The target was a polymerase nucleotidyl transferase domain-containing protein from a Thermoprotei archaeon.

Target sequence: MLKERLREIIEDVVIENYLEGLESIVKELVSKFRPLSVIIAGSLAERRFVLGLSDIDILVITSESPNDRFMLRAIGNTDVEISFFSYDEVIHAIRRGNQFIKNAIINGKEVYGDIKHRILKIISNK

Starting minibinder: MNREIRFVIELTRFFLALLRAYFMAISSRFGRFDKIDTFDGYQSLKYRIKDLASRRIRELARRQ

Co-folded model of the target and the binder:
């Protein structure tokens, strides 16, 4: 479930309160936006998180093009950057060579939804 | 914590905050797909800054 997926990511980060903070933020995102997917990306997902220096990156994949593209939250002194893109925008970005979104799909952790594998097939097919 | 290491962290956080503010300011002026490309550029710069800072911090820690 959500806590178990988050715990897998946080095992490389010493601070237990990140688990509660991340769960709360993901639940907020799911409740407010009813997204297709929520993916933990960036340095946390890629096991290169540096406490005190790194932020947490979250990619929210929506069914329709969102009005708001960027949201900022915090867990203690750590910023949480949240970006919103529709499924079609994600596919377009990957085909244009967008590195952050490609890495989020390849190396990121999908903590809500089940569409990451479909996007991975698109990356590998063409 | 070593004073030099604390300084590198604080300076890096300051520059990252400025970079984010700049990205947010300019991204409002771009169309849908330009915003996606600008976001990628922002993330790339953020990563490079953090990588340089991390290397400097590790170097300073070894000098102790």
């Amino acid at each position: 479930m959500l806590k178990e997926r988050l715990r897998e990511i946080i095992e490389d980060v010493v601070i237990e309160n990140y688990l509660e903070g991340l769960e709360s933020i993901v639940k907020e995102l799911v409740s407010k936006f009813r997204p297709l997917s929520v993916i933990i990306a960036g340095s946390l997902a890629e096991r290169r998180f540096v406490l005190g220096l790194s932020d947490i990156d979250i990619l929210v994949i929506t069914s329709e093009s969102p009005n708001d593209r960027f949201m900022l939250r915090a867990i203690g002194n750590t910023d949480v950057e949240i970006s919103f893109f529709s499924y079609d925008e994600v596919i377009h970005a990957i085909r244009r060579g967008n590195q952050f979104i490609k890495n989020a799909i390849i190396n990121g952790k999908e903590v809500y939804g089940d569409i990451k594998h479909r996007i991975l097939k698109i990356i590998s097919n063409k | 914590m070593n004073r030099e290491i604390r300084f590198v962290i604080e300076l890096t956080r300051f520059f990252l905050a400025l970079l984010r503010a700049y990205f947010m300011a300019i991204s409002s002026r771009f169309g849908r797909f330009d915003k996606i490309d600008t976001f990628d550029g922002y993330q790339s710069l953020k990563y490079r800054i953090k990588d340089l800072a991390s290397r400097r911090i590790r170097e300073l820690a070894r000098r102790q």

All structures and effects described here came from computation, not experiment.

The first design carried F33L, in the binder's second helix, where Phe33 had rested against the target's His92. The predicted effect was unfavorable for binding. Leu33 found no steady partner, and the binder's Gln43 lost its hydrogen bond to the target's Asp57. Leucine probably could not replace the ring's contact with the histidine.

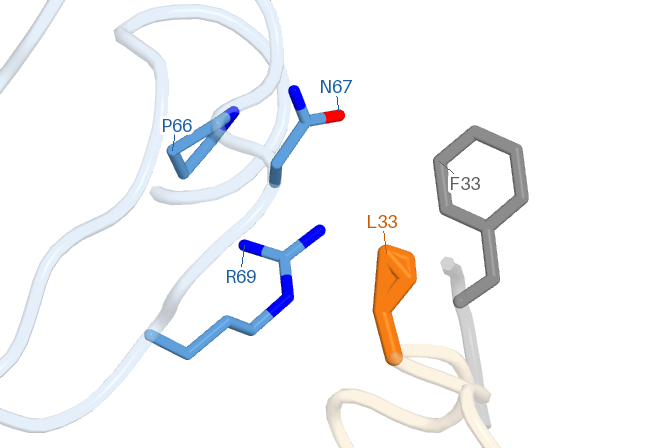
F33L near the target's Pro66, Asn67 and Arg69, with the old binder overlaid on the new pose, the old side chain gray, the new one orange and target residues blue. In every panel, a dashed line is a polar contact in that particular model; a bond that most other predictions lack is treated as absent in the text.

D40H replaced an aspartate that lay against the target's Asn98 and Gln99 and hydrogen-bonded to the backbone of Gln99 and Phe100. The change was predicted to hurt binding badly. His40 could not be placed with confidence, so any explanation is tentative, but a small carboxylate suits exposed backbone NH groups at the start of a helix, as here.

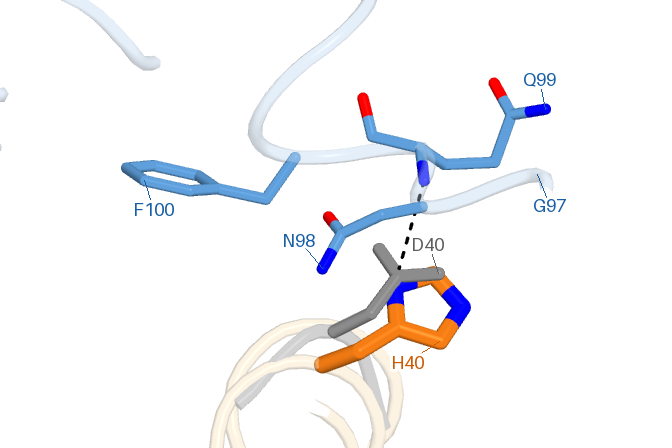
D40H beside target residues Gly97 to Phe100.

Next came I36L with D37K. Ile36 had touched the target's Phe85, Glu89 and Ala93, with a backbone hydrogen bond to Asn98, while Asp37 formed a salt bridge with the target's Arg96. Set against the baseline, still the starting design, the variant was indistinguishable in predicted binding and was not kept. Leu36 preserved everything but the Glu89 contact, and Lys37 had no stable partner. The Arg96 bridge appeared dispensable, unless other changes offset its loss.

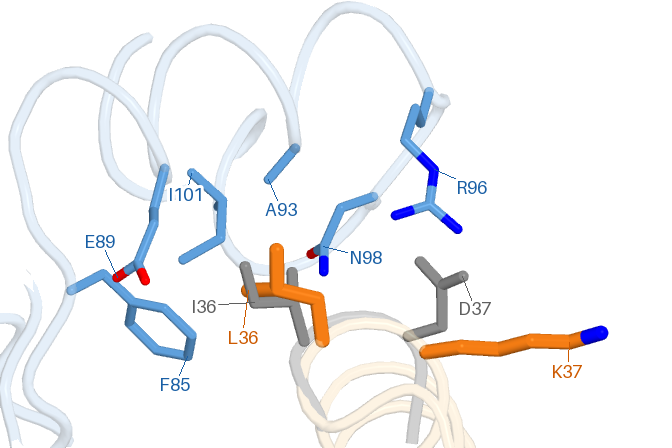
I36L and D37K with the target's Phe85, Glu89, Ala93, Arg96 and Asn98.

D40Y put a tyrosine in place of the aspartate bonded to the backbone of the target's Gln99 and Phe100. This form was predicted to perform worse than the baseline. Tyr40 touched only Asn98, and the binder's Ile36 lost its hydrogen bond to that residue. The ring was probably too bulky for this polar site.

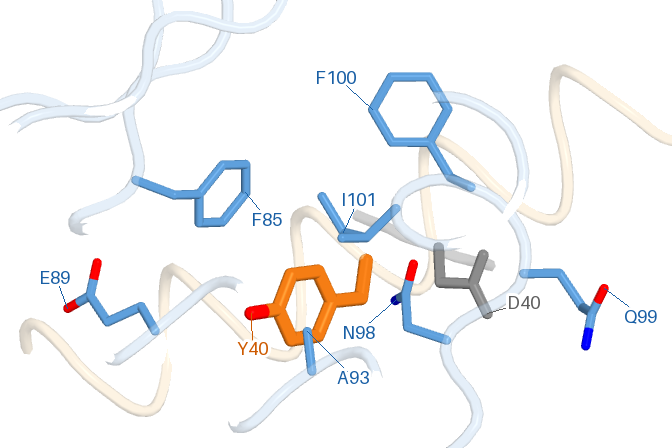
D40Y with the target's Asn98, Gln99 and Phe100.

Consider K50E, further along the second helix, where Lys50 had touched the target's Ser54 and paired with its Asp55. Predicted affinity rose sharply, and this became the baseline. Glu50 formed a salt bridge with the target's Arg48, and Asp55 paired with the binder's Arg20 instead. These gains apparently outweighed having a negative charge near Asp55.

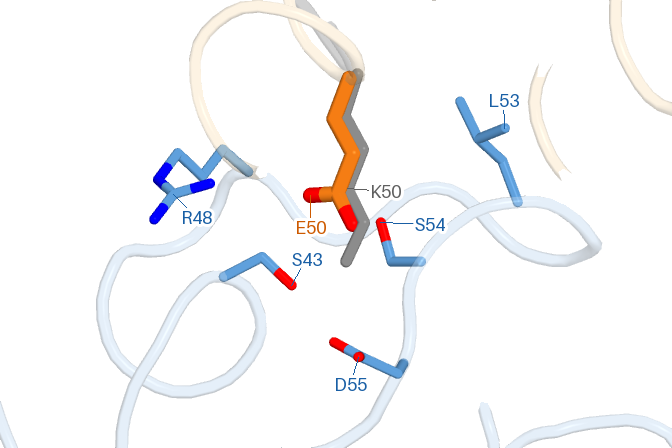
K50E with the target's Arg48, Ser54 and Asp55.

D40H was then combined with Q43R. Asp40 had held the target backbone at Gln99 and Phe100, while Gln43 hydrogen-bonded to the target's Asp57 and Glu81 and lay against Phe100. The computed effect was strongly unfavorable. Arg43 made salt bridges with both acids, but His40 kept only the backbone bond to Phe100. Given its earlier result, the histidine was the likelier cause, though Q43R was never tested alone.

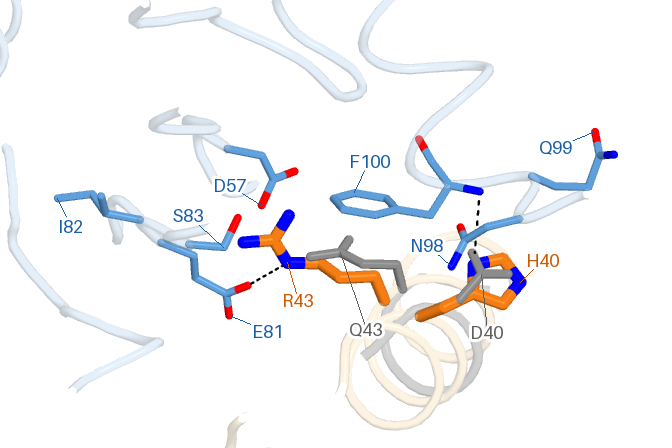
D40H and Q43R with the target's Asp57, Glu81, Gln99 and Phe100.

A53W enlarged a second-helix alanine that had only grazed the target's Leu53. The substitution was expected to hurt binding greatly. Trp53 made no lasting contact, and the binder's Arg20 lost its bridge to the target's Asp55. The added bulk may have disturbed the fit, but the contacts did not explain so large a drop.

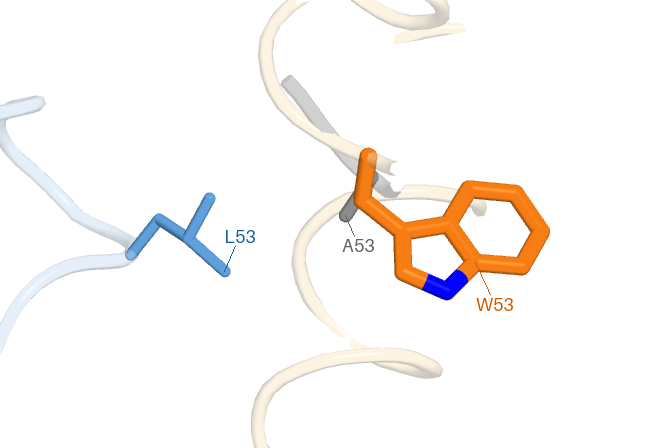
A53W near the target's Leu53.

K46H and E50S came together. Lys46 had bridged the target's Asp55, Asp57 and Glu81, and Glu50 had paired with its Arg48. Compared with the baseline, the variant's modelled binding was far inferior. Both new side chains barely reached the target, and the binder shifted position. Losing charge pairing at both sites was the likely reason, with each one's share unknown.

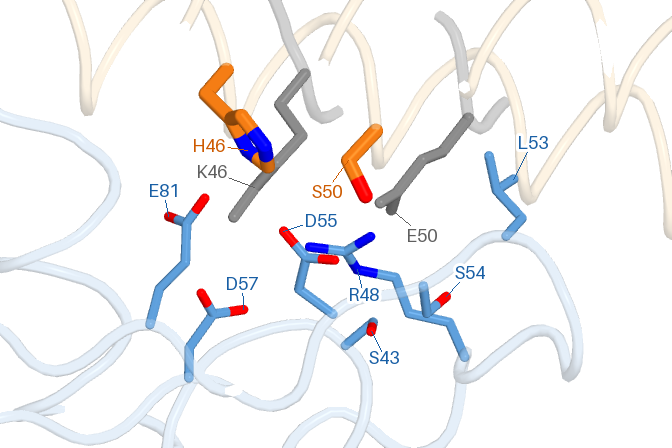
K46H and E50S with the target's Arg48, Asp55, Asp57 and Glu81.

Another design paired F33I with D37E. In this baseline, Phe33 only brushed the target's His92 and Arg96, while Asp37 was bridged to Arg96. The new form did worse against the target in the prediction. Neither Ile33 nor Glu37 held a steady contact, so keeping the negative charge did not preserve the bridge. As with Leu33, an aliphatic side chain seemed to offer this polar patch little, though either substitution could have been responsible.

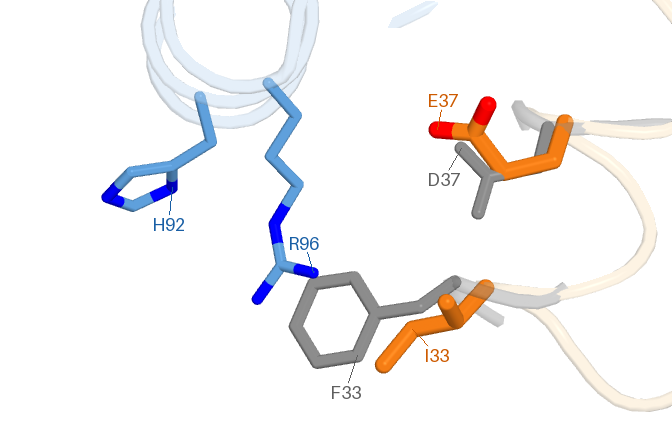
F33I and D37E with the target's His92 and Arg96.

Take K46R, at the lysine bridging the target's Asp55, Asp57 and Glu81. Predicted affinity was lowered. Arg46 kept those bridges, but the binder's Glu50 lost the target's Arg48, and the binder's Phe23 came off the target's Phe70. The larger guanidinium group may have fitted among the acids only at its neighbors' expense.

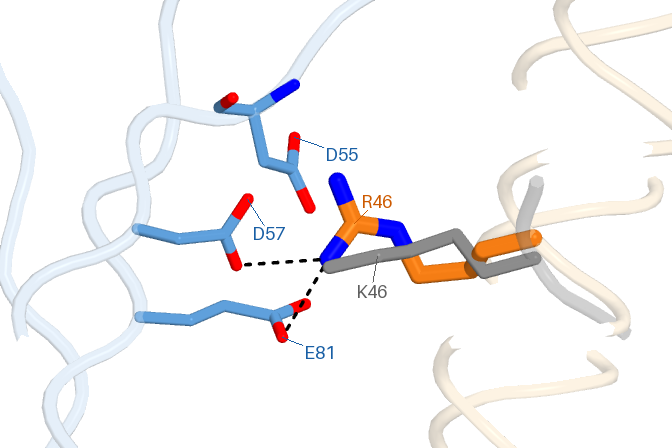
K46R with the target's Asp55, Asp57 and Glu81.

Y47K replaced a second-helix tyrosine that had leaned on the target's Arg48. The predicted effect was favorable, and the design became the baseline. Lys47 still lay along Arg48 and added a salt bridge to the target's Glu46. That pairing probably more than repaid the repulsion from the arginine.

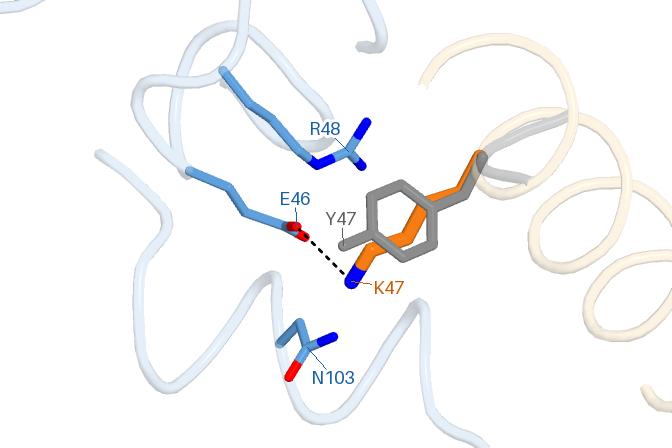
Y47K with the target's Glu46 and Arg48.

R20H was tried with K47H. From the first helix, Arg20 had bridged the target's Asp55, Asp79 and Glu81 and lain across Phe70 and Leu72, while Lys47 paired with the target's Glu46. The change was computed to hurt binding. His20 scarcely reached Glu81, and His47 hydrogen-bonded to the target's Arg48 but lost Glu46. Short and mostly uncharged, histidine probably could not stand in for the long cations.

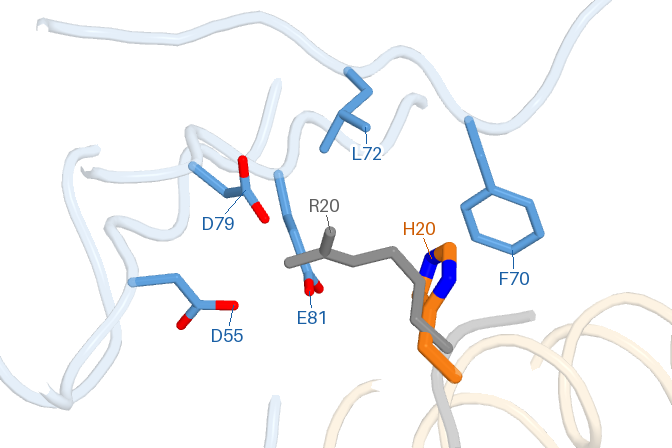
R20H, from the design with K47H, near the target's Asp55, Phe70, Leu72, Asp79 and Glu81.

F39N altered a second-helix phenylalanine nestled against the target's Ser83, Phe85 and Phe100. Set against the baseline, its predicted binding was inferior. Asn39 retained only Phe85, suggesting that a small polar group left this aromatic patch poorly covered.

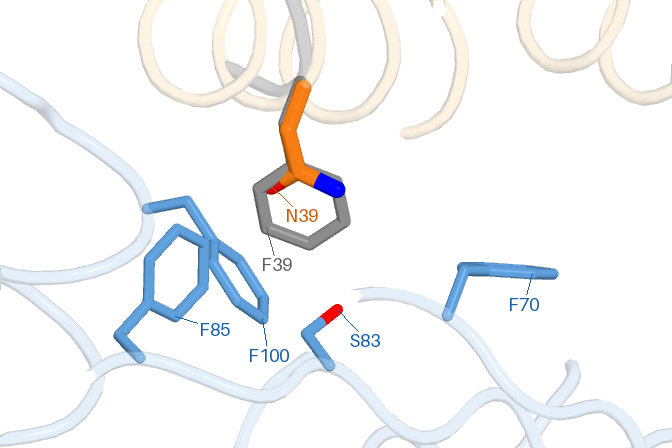
F39N with the target's Ser83, Phe85 and Phe100.

E50Y replaced the glutamate that paired with the target's Arg48 and sat near its Asp55. This form was expected to perform worse than the baseline. Tyr50 touched the target's Val50, Leu53 and Ser54 and hydrogen-bonded to Ser54 and the Arg48 backbone. However, the Arg48 salt bridge was gone, as was the one from the binder's Lys47 to the target's Glu46. Charge pairing seemed to matter more here than added surface.

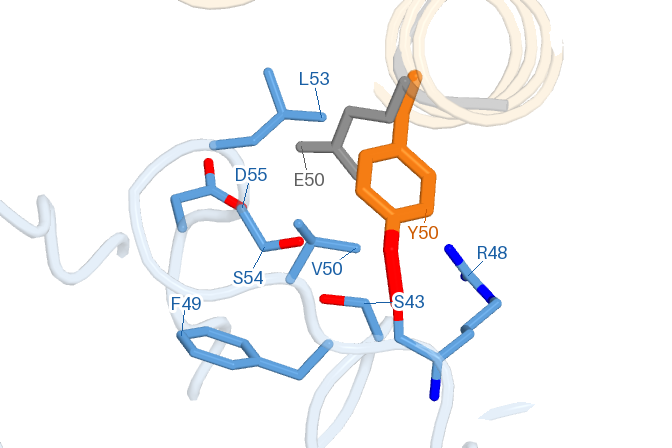
E50Y with the target's Arg48, Val50, Leu53 and Ser54.

Now consider F33D with K35L. Phe33 had rested on the target's His92, and Lys35, also in the second helix, on its Arg69. Predicted affinity was raised, and both were carried forward. Asp33 hydrogen-bonded to His92 and formed a salt bridge with the target's Arg96, while Leu35 kept the Arg69 contact without a like charge. The binder's Arg32 also gained a hydrogen bond to His92, giving up its bridge to the target's Glu89. Better charge matching was plausible at both sites, but neither substitution was tested alone.

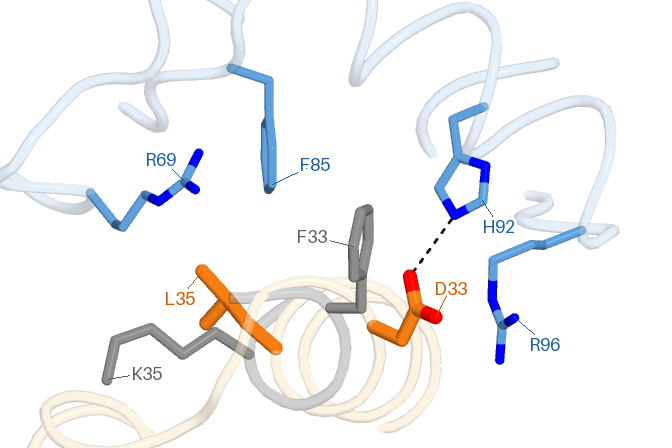
F33D and K35L with the target's Arg69, His92 and Arg96.

I9K changed a first-helix isoleucine that only skimmed the target's Gly52 and Leu53. The predicted effect was neutral, and the baseline stayed. Lys9 touched Gly52 and hydrogen-bonded to the backbone of the target's Leu51, but such a bond at the interface's edge probably gained little over one to water.

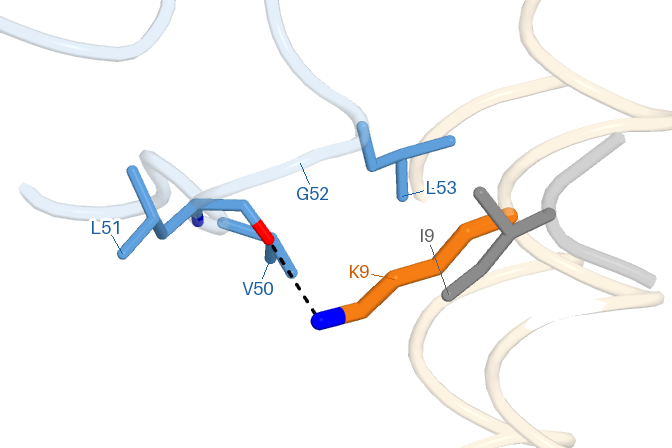
I9K with the target's Leu51, Gly52 and Leu53.

The best design combined F33D, K35L, Y47K and K50E. It had a confidently modelled interface and was predicted to bind far better than the start.

Final sequence: MNREIRFVIELTRFFLALLRAYFMAISSRFGRDDLIDTFDGYQSLKKRIEDLASRRIRELARRQ

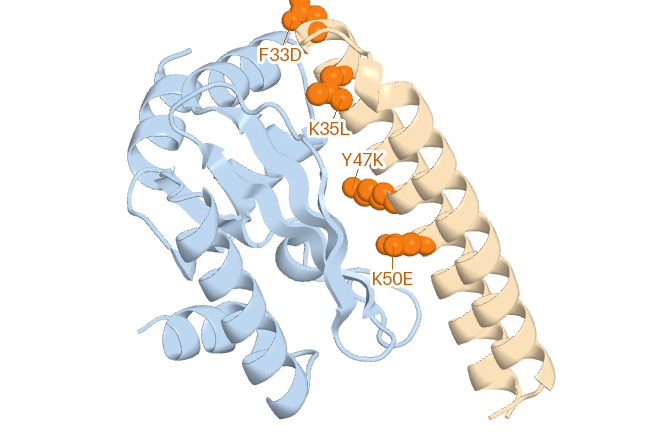
The final complex, with the target pale blue, the binder pale orange and the side chains that differ from the start as orange spheres.

Overall, the predictions favored charges matched to each patch of the target. Its acidic cluster of Asp55, Asp57, Asp79 and Glu81 was served by the binder's Arg20 and Lys46, with lysine preferred to arginine at 46. The target's Arg48 and Glu46 called for glutamate at binder position 50 and lysine at 47. Aspartate at 33 and leucine at 35 were favored as a pair, facing the target's His92, Arg96 and Arg69.

The predictions also favored keeping the binder's Asp40 against the backbone of the target's Gln99 and Phe100, and the binder's aromatic Phe39 against the target's Phe85 and Phe100. They argued against rings at binder position 40, tryptophan at 53, leucine or isoleucine at 33, and trading the salt bridges at 20, 46, 47 and 50 for uncharged side chains.